Scientist: How does a small helical binder hold a site where greasy side chains lie among charges and exposed backbone, spread over strands and loops? The target is a DUF4279 domain-containing protein from Burkholderiaceae, and the binder has 83 residues.

Target sequence: MMNFMPGCIFCGSGADFDVDGFLASSPWSGIADIFRRGPTGNAYRPIRESSSLQIAVSPIDEHLLEPQTDATLSFLRSYEAEVRRLVRFPGVDAVEFRMGLFWLPDTAIYPISLTPSFLKAVGDVGATVDIYVYASDGVN

Starting binder: MTLRELLERGLDSMRELVEILREAGDDDAADAAQEIVDRLEEALDYGDLDEAWDISGRAKLFAIELARHPGASGQEVLRRVMR

This is the structural model for those sequences.
């Protein structure tokens, strides 16, 4: 089975975010990818404008909405206190769950429905949900 | 498993897709898939996981579109990629 992308990721970021300080006492230190503001030493991205941490929430190629929202709820059940600590941490500008969805050309409408419990859970901790829809146009 | 590790598995899937398309004789599709592989490799080498995640989403879309037009190569894509 080929897998092309993780479905849902969790990101915390900020221009003045001390990501190393946050992770020093965090259960995420072994699973988060870390990015630090400043020079990178490469020509592709010579300067990062902010520091961030990123965690894969959906483990494998989850492109459907419900598995991604279920994974998000499971993540929040496991780490609500840590997510709240991140949201309140000095220098953090954004805390978000990013989800990828695929709109195939066999429908004119692509409905996205979020349950009240999902909206409440994410809203209560102060995180956003960013939905990226990859839309087929039949050419690309 | 870290996000980087998951994205590297996606890169391996795209490399396999290129091989499948070459074996089926669909060199135009294989060239397009190889371009995606090259961009994903570059993003991962630079540590730009936001870009790598976006490229991986576009790779998934590419594979889905390929499977929707099943010539000989599309049938093989369906067997190996979709399902």
């Amino acid at each position: 089975m080929m897998n092309f992308m993780p479905g849902c990721i969790f990101c915390g970021s900020g221009a003045d975010f001390d990501v190393d300080g946050f992770l020093a006492s965090s259960p995420w230190s072994g699973i988060a990818d870390i990015f630090r503001r400043g020079p990178t030493g490469n020509a592709y991205r010579p300067i990062r404008e902010s520091s961030s941490l990123q965690i894969a929430v959906s483990p494998i190629d989850e492109h459907l909405l419900e598995p991604q929202t279920d994974a998000t709820l499971s993540f929040l059940r496991s780490y609500e206190a840590e997510v709240r600590r991140l949201v309140r941490f000095p220098g953090v500008d954004a805390v978000e769950f990013r989800m990828g969805l695929f709109w195939l050309p066999d429908t004119a409408i692509y409905p996205i429905s979020l349950t009240p419990s999902f909206l409440k859970a994410v809203g209560d901790v102060g995180a956003t949900v960013d939905i990226y829809v990859y839309a087929s146009d039949g050419v690309n | 498993m870290t996000l980087r590790e998951l994205l590297e598995r996606g890169l391996d899937s795209m490399r396999e897709l290129v091989e499948i398309l070459r074996e089926a004789g669909d060199d135009d599709a294989a060239d397009a898939a190889q371009e995606i592989v090259d961009r994903l490799e570059e993003a991962l080498d630079y540590g730009d996981l936001d870009e790598a995640w976006d490229i991986s989403g576009r790779a998934k879309l590419f594979a889905i579109e390929l499977a929707r037009h099943p010539g000989a190569s599309g049938q093989e894509v369906l067997r190996r990629v979709m399902r």

Colleague: It has to cover the nonpolar patches while giving nearby polar groups suitable partners. Every structure and outcome here is a computed prediction, with nothing measured at the bench. Each candidate is compared with the parent sequence, the best binder up to that point, and all swaps are in the binder.

Scientist: What does Trp53→Phe + Lys60→Leu do in helix 3?

Colleague: It is predicted to bind far more weakly. Trp53 lies against the target's Met5, Pro6, Ile9, Tyr132 and the strand from Arg98 to Gly100, and hydrogen-bonds to the Pro6 backbone. Lys60 meets target Phe4, Phe102 and Asp61. The candidate has no reliable placement. Both new side chains lack hydrogen-bond donors, which may matter, but their effects can't be separated.

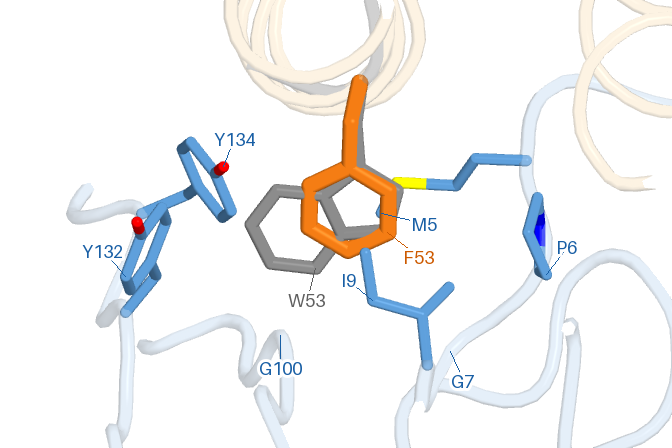
Trp53→Phe, with the old side chain gray, the new one orange, and target residues including Pro6, Ile9 and Tyr132 blue. Throughout, dashed lines are the polar contacts of just the one model drawn; the description keeps to bonds found in a majority of the models.

Scientist: And Leu61→Phe + Arg80→Tyr, in helices 3 and 4?

Colleague: That is a poorer predicted binder. Phe61 keeps leucine's target neighbours, Phe102, Tyr134, Ala135 and Ser136, and adds Leu104. Tyr80 rests on target Met2, which arginine only grazes. However, binder Glu65 loses its hydrogen bond to Ser136, so the rings may gain contact at the expense of the surrounding fit.

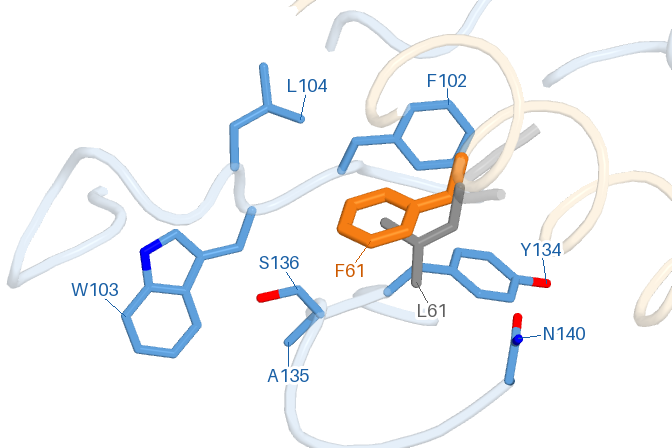
Leu61→Phe beside target Phe102, Leu104, Tyr134 and Ser136.

Scientist: What about Asp48→Asn, in the loop before helix 3?

Colleague: Predicted binding is much weaker. Asp48 forms a salt bridge with target Arg45, and with asparagine there the complex becomes uncertain. The two side chains are nearly the same size, so this lone swap suggests that the negative charge is what counts.

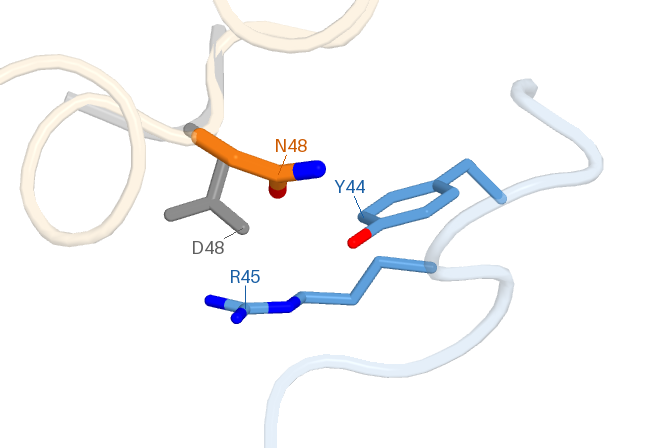
Asp48→Asn near target Tyr44 and Arg45.

Scientist: How does Ser56→Pro + Gly57→Ala fare in helix 3?

Colleague: It binds more weakly in the prediction. Ser56 touches target Met5 and hydrogen-bonds to the Phe4 backbone, whereas proline merely leans on Phe4. Ala57 firms up glycine's faint contacts with target Met5 and Tyr134, but binder Leu3 leaves target Pro6 and Ile9. Proline may distort the helix, though neither swap is isolated.

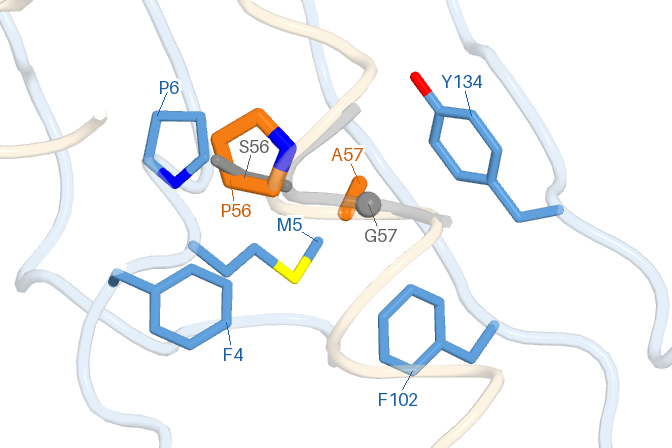
Ser56→Pro + Gly57→Ala with target Phe4, Met5 and Tyr134.

Scientist: Take Glu42→Ala + Tyr46→Arg, in helix 2.

Colleague: This candidate is a far poorer predicted binder. In the parent sequence both positions touch target Tyr44, and Tyr46 also meets target Asn42. No dependable arrangement emerges afterwards. Lost packing could be responsible, as could a new positive charge near target Arg45.

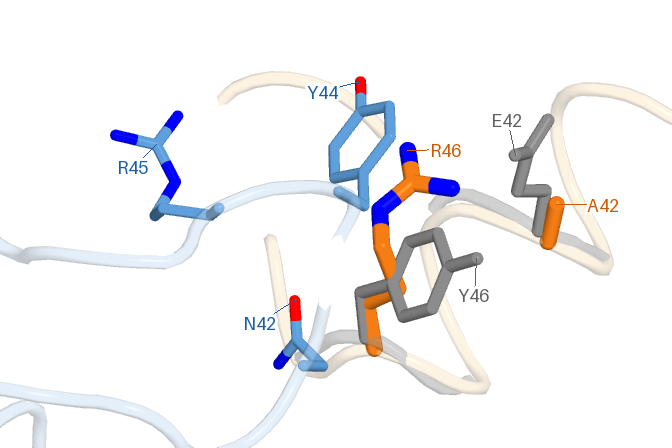
Glu42→Ala + Tyr46→Arg overlaid on the parent's pose, with target Asn42, Tyr44 and Arg45.

Scientist: What happens with Gly57→Ala + Leu61→Pro?

Colleague: It is predicted to bind much more weakly, and its position on the target is unresolved. Leu61 normally covers the target patch around Phe102 and Tyr134, which Gly57 only brushes. Proline offers less reach and lacks the backbone NH that a helix needs, so I suspect it more than the alanine.

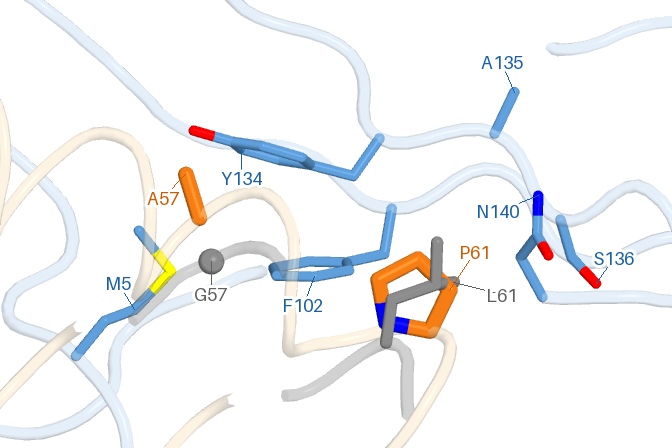
Gly57→Ala + Leu61→Pro overlaid on the parent's pose, near target Met5, Phe102 and Tyr134.

Scientist: And Tyr46→Asn + Ser56→Met?

Colleague: That pair makes a much poorer predicted binder. Asparagine removes the ring lying against target Asn42 and Tyr44, while methionine puts a long chain where a small serine meets the target's Phe4 backbone. Lost packing and crowding are both plausible, but there is no trustworthy structure to decide between them.

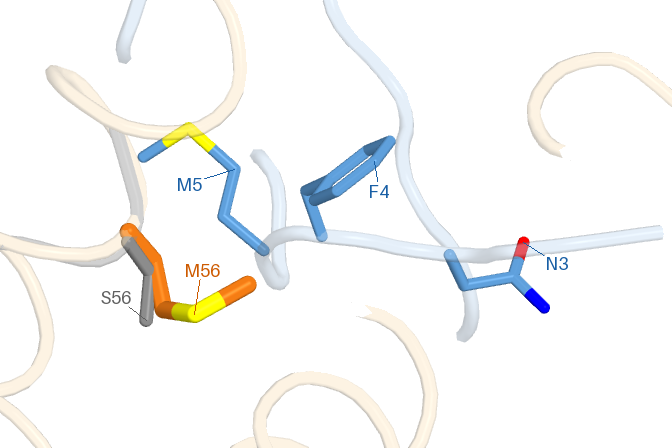
Ser56→Met overlaid on the parent's pose, beside target Asn3, Phe4 and Met5.

Scientist: What comes of Ala59→Met + Ile64→Val, both in helix 3?

Colleague: The candidate is expected to bind far more weakly. Ala59 just skims target Phe4, and Ile64 sits against target Phe102 and Leu104. The new contacts can't be assigned reliably. Methionine might crowd one spot, or valine might fall short at the other.

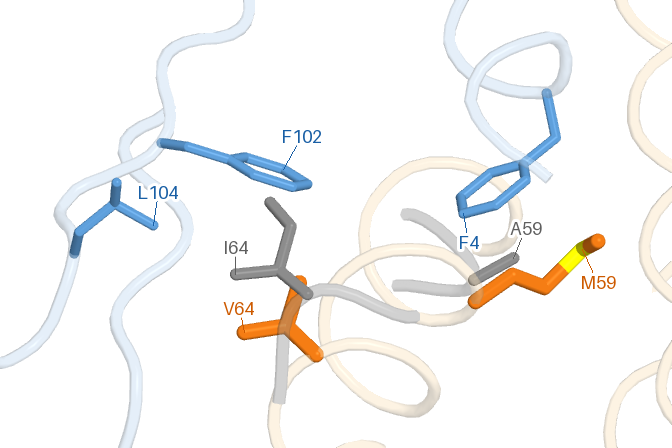
Ala59→Met + Ile64→Val with target Phe4, Phe102 and Leu104.

Scientist: What about Ile64→Met alone?

Colleague: It is predicted to bind more tightly and becomes the parent sequence. Met64 retains the contacts with target Phe102 and Leu104. Meanwhile binder Arg68 gains a salt bridge to target Asp106, and binder Asp54 settles against target Tyr134. A longer, unbranched side chain probably adapts better to this nonpolar patch, and methionine also suits a helix.

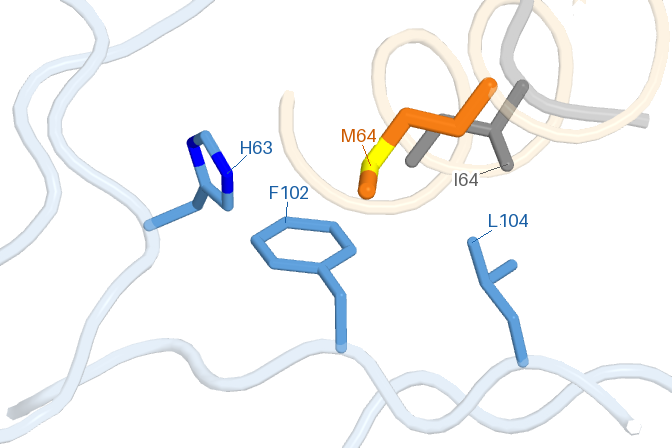
Ile64→Met beside target His63, Phe102 and Leu104.

Scientist: How about Leu17→Phe + Ala59→Ile, in helices 1 and 3?

Colleague: Predicted binding weakens. Phe17 keeps leucine's contact with target Met2, and both new side chains press on target Phe4. Yet binder Leu6 loses target Pro6, and binder Val81 loses Met2. Extra bulk around Phe4 may displace other parts of the interface.

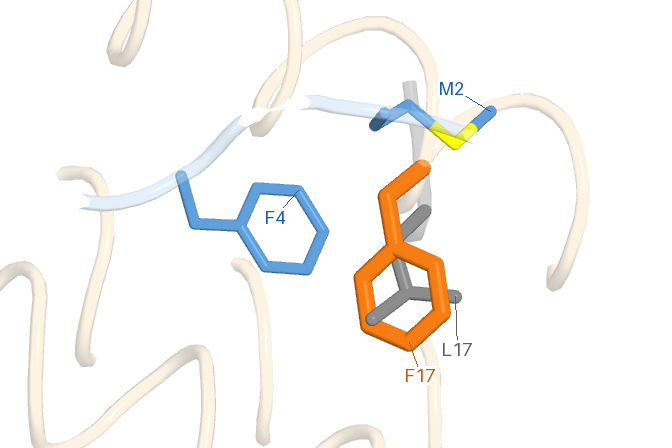
Leu17→Phe with target Met2 and Phe4.

Scientist: Consider His69→Asn + Val81→Trp, in a loop and helix 4.

Colleague: The result is a poorer predicted binder. Neither residue at 69 holds a lasting contact. Position 81 trades target Met2 for Ala135 and Ser136, while binder Met64 loses target Phe102 and binder Glu65 loses its hydrogen bond to Ser136. The tryptophan may intrude on a patch that helix 3 already serves.

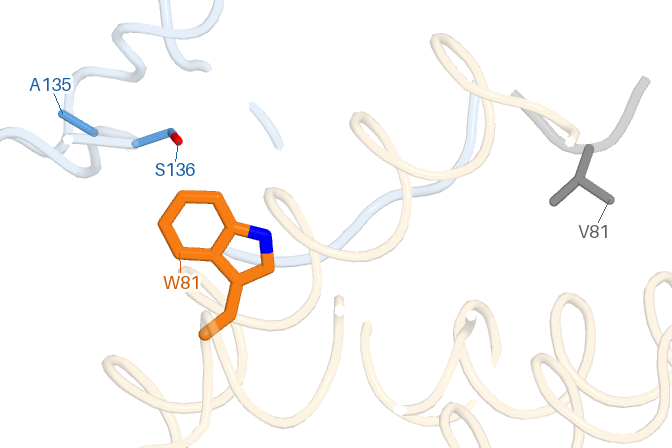
Val81→Trp near target Ala135 and Ser136, with the old binder overlaid on the new pose.

Scientist: What does Met14→Ala + Ala67→Glu do, in helices 1 and 3?

Colleague: It gives a better predicted binder, and both swaps carry forward. Ala14 only grazes target Phe4, where methionine makes full contact, but binder Ala59 now meets that ring and binder Leu7 reaches target Met5. Position 67 has no stable partner before or after. Less bulk may let the target's N-terminal loop settle, although glutamate could contribute indirectly.

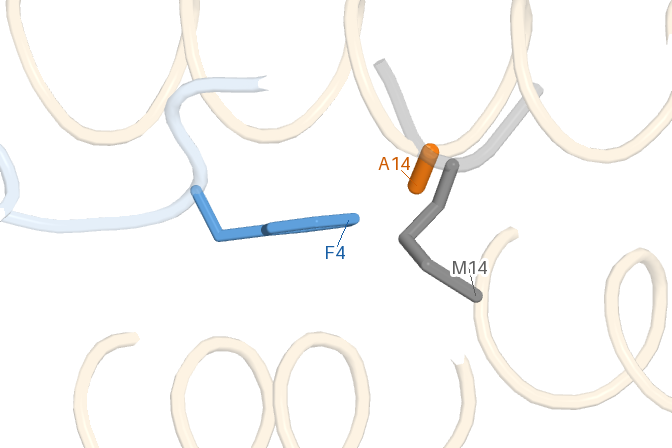
Met14→Ala beside target Phe4.

Scientist: And Leu3→Ala + Arg4→Leu, at the start of helix 1?

Colleague: Modelled binding is far weaker. Both positions keep their backbone hydrogen bonds to target Asp33. However, Leu3 nestles against target Pro6, Ile9 and Gln54, and alanine gives these up for target Ala56. An underfilled hollow is the likeliest explanation, though the lost arginine charge may play a part.

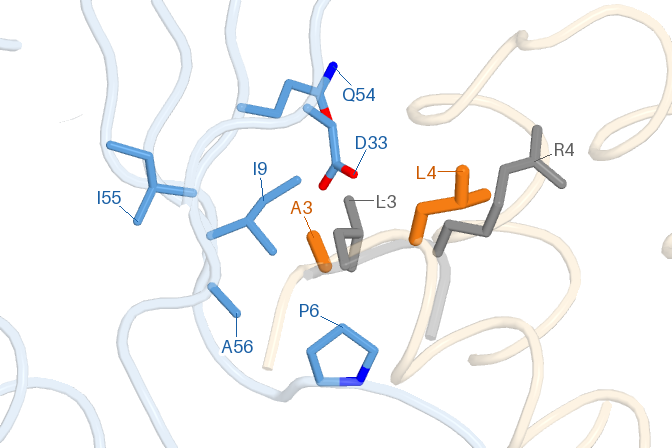
Leu3→Ala + Arg4→Leu with target Pro6, Ile9, Asp33 and Gln54.

Scientist: What about Gly47→Pro + Asp50→Glu, where the loop enters helix 3?

Colleague: That is predicted to bind more weakly. Pro47 keeps the backbone bond to target Arg48 and adds target Thr40, Asn42 and Arg45. Glu50 preserves aspartate's links to target Gln54 and Arg98. Binder Tyr46, though, loses a backbone hydrogen bond to Asn42, so a stiffer loop or a longer acid may shift the local fit.

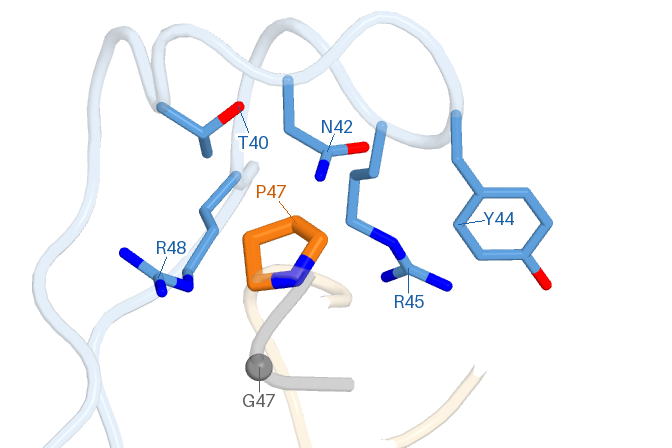
Gly47→Pro near target Thr40, Asn42, Arg45 and Arg48.

Scientist: How does Arg58→His do in helix 3?

Colleague: Predicted binding is essentially unchanged, so the parent sequence stays. Either side chain lies against target Tyr134. Binder Arg83 gains a hydrogen bond to the target's Ala135 backbone, while binder Trp53 loses packing with target Pro6. Arginine's charge seems dispensable here.

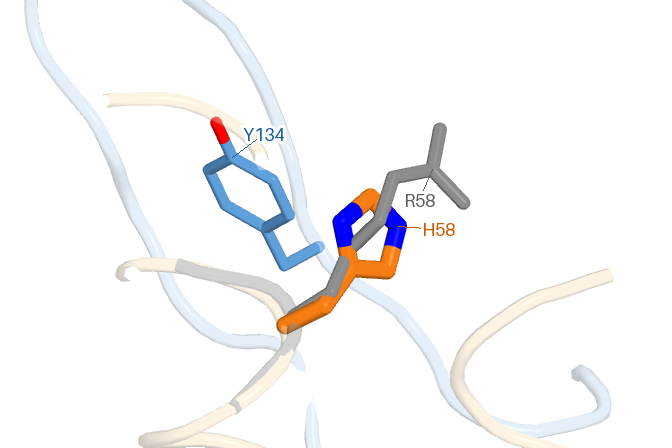
Arg58→His beside target Tyr134.

Scientist: And Trp53→Glu?

Colleague: It is a far poorer predicted binder. Glutamate forms a salt bridge with target Arg98 and still touches Ile9, but gives up the target's Met5, Pro6, Met99, Gly100 and Tyr132, including the backbone hydrogen bond. A charge pair apparently cannot replace a broad ring that both fills the site and donates a hydrogen bond.

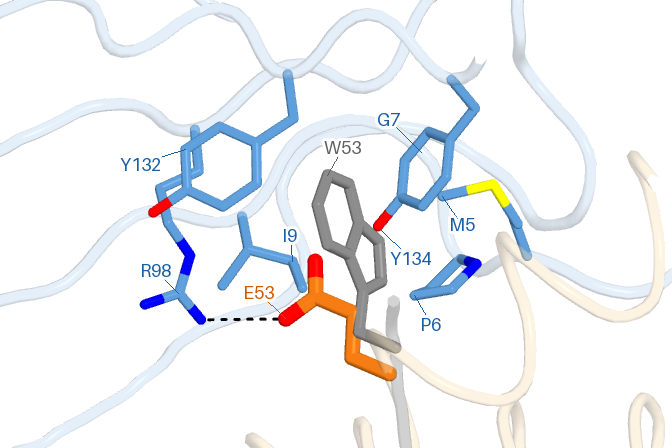
Trp53→Glu among target Met5, Pro6, Ile9, Arg98 and Tyr132.

Scientist: What follows from Thr2→Tyr + Gly10→Tyr, in the opening loop and helix 1?

Colleague: Much weaker predicted binding. Tyr2 extends threonine's contact with target Ile31 across Gly30 to Asp33. Tyr10 engages target Asn3, Phe4, Met5 and Ile60, where glycine scarcely reaches the surface. Both add hydrogen bonds to the target backbone, but binder Leu3, Leu7 and Ser13 each lose a link to the N-terminal loop. Crowding is possible, though the contacts don't explain so large a drop.

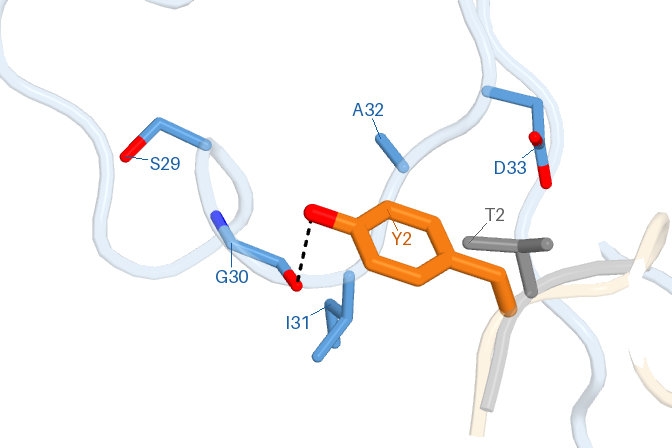
Thr2→Tyr alongside target Gly30, Ile31, Ala32 and Asp33.

Scientist: What about Gly47→Asn + Lys60→Gln?

Colleague: This candidate is predicted to bind more tightly, and both swaps enter the parent sequence. Asn47 keeps the backbone bond to target Arg48 and adds contact with target Phe35. Gln60 gives up lysine's salt bridge to target Asp61, stays against Phe4 and Phe102, and hydrogen-bonds to the target backbone at Met2 and Phe4. Binder Met64 also reaches target Met1 and His63. An amide can both donate and accept hydrogen bonds, which may suit exposed backbone, but either swap could supply the gain.

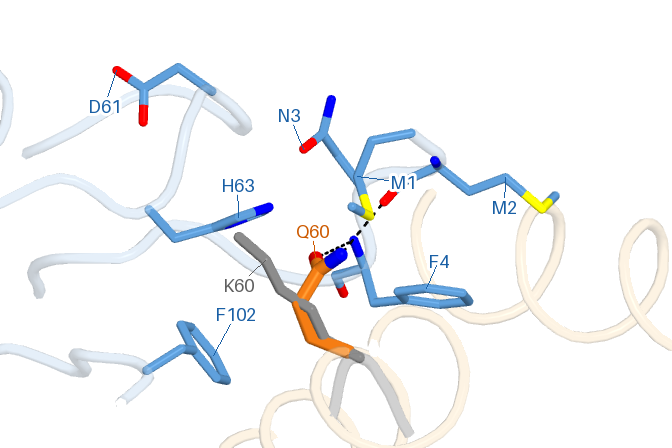
Lys60→Gln with target Met2, Phe4, Asp61 and Phe102.

Scientist: And Arg4→Met + Glu51→Trp, in helices 1 and 3?

Colleague: That makes a poorer predicted binder. Position 4 keeps its backbone bond to target Asp33, position 51 has no persistent partner either way, and binder Trp53 gains target Tyr134. These contacts don't account for the decline.

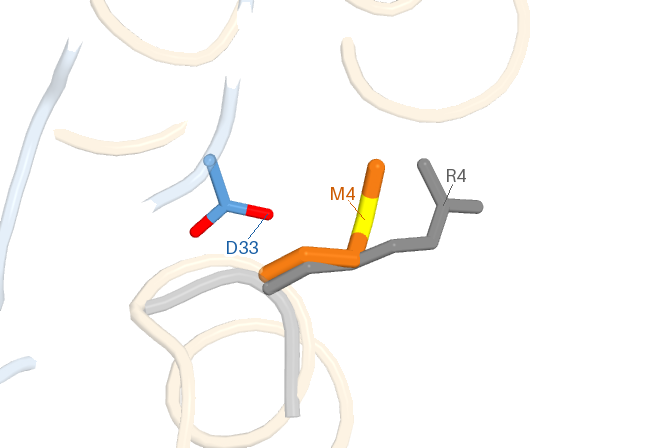
Arg4→Met beside target Asp33.

Scientist: Which sequence comes out best overall?

Colleague: The one carrying Met14→Ala + Gly47→Asn + Lys60→Gln + Ile64→Met + Ala67→Glu. It is a far better predicted binder than the starting design, and its interface is modelled with confidence.

Final binder: MTLRELLERGLDSARELVEILREAGDDDAADAAQEIVDRLEEALDYNDLDEAWDISGRAQLFAMELERHPGASGQEVLRRVMR

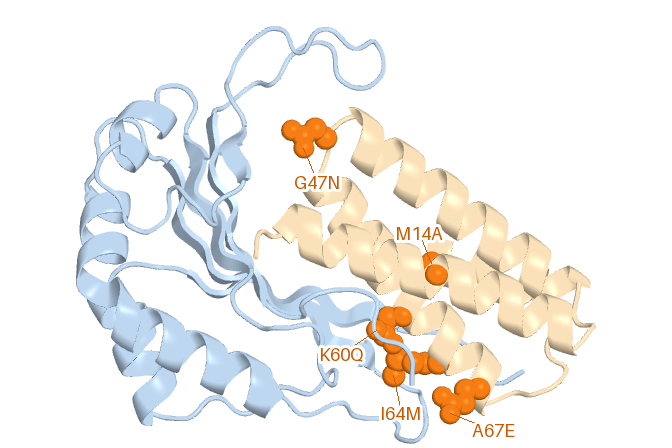
The final complex, with the target pale blue, the binder pale orange, and side chains that differ from the start as orange spheres.

Scientist: So what does this target want from a binder?

Colleague: The predictions favor an interface built on helix 3. Tryptophan at 53 spans the target's N-terminal loop and strands, and flexible methionine at 64 covers target Phe102 and Leu104. In the preceding loop, aspartate at 48 pairs with target Arg45. Single swaps support all three choices.

The evidence elsewhere comes mostly from paired swaps and is less certain. It favors leucines at binder positions 3 and 61 for nonpolar packing, tyrosine at 46 against target Tyr44, and aspartate at 50 facing target Arg98. It also favors asparagine at 47, glutamine at 60 to bond with the target backbone, and small residues at 10, 14, 56 and 59, leaving room for target Phe4.

The predictions argue against shrinking the nonpolar anchors, neutralizing binder Asp48, putting proline in or just before helix 3, and adding large rings merely to touch more of the target.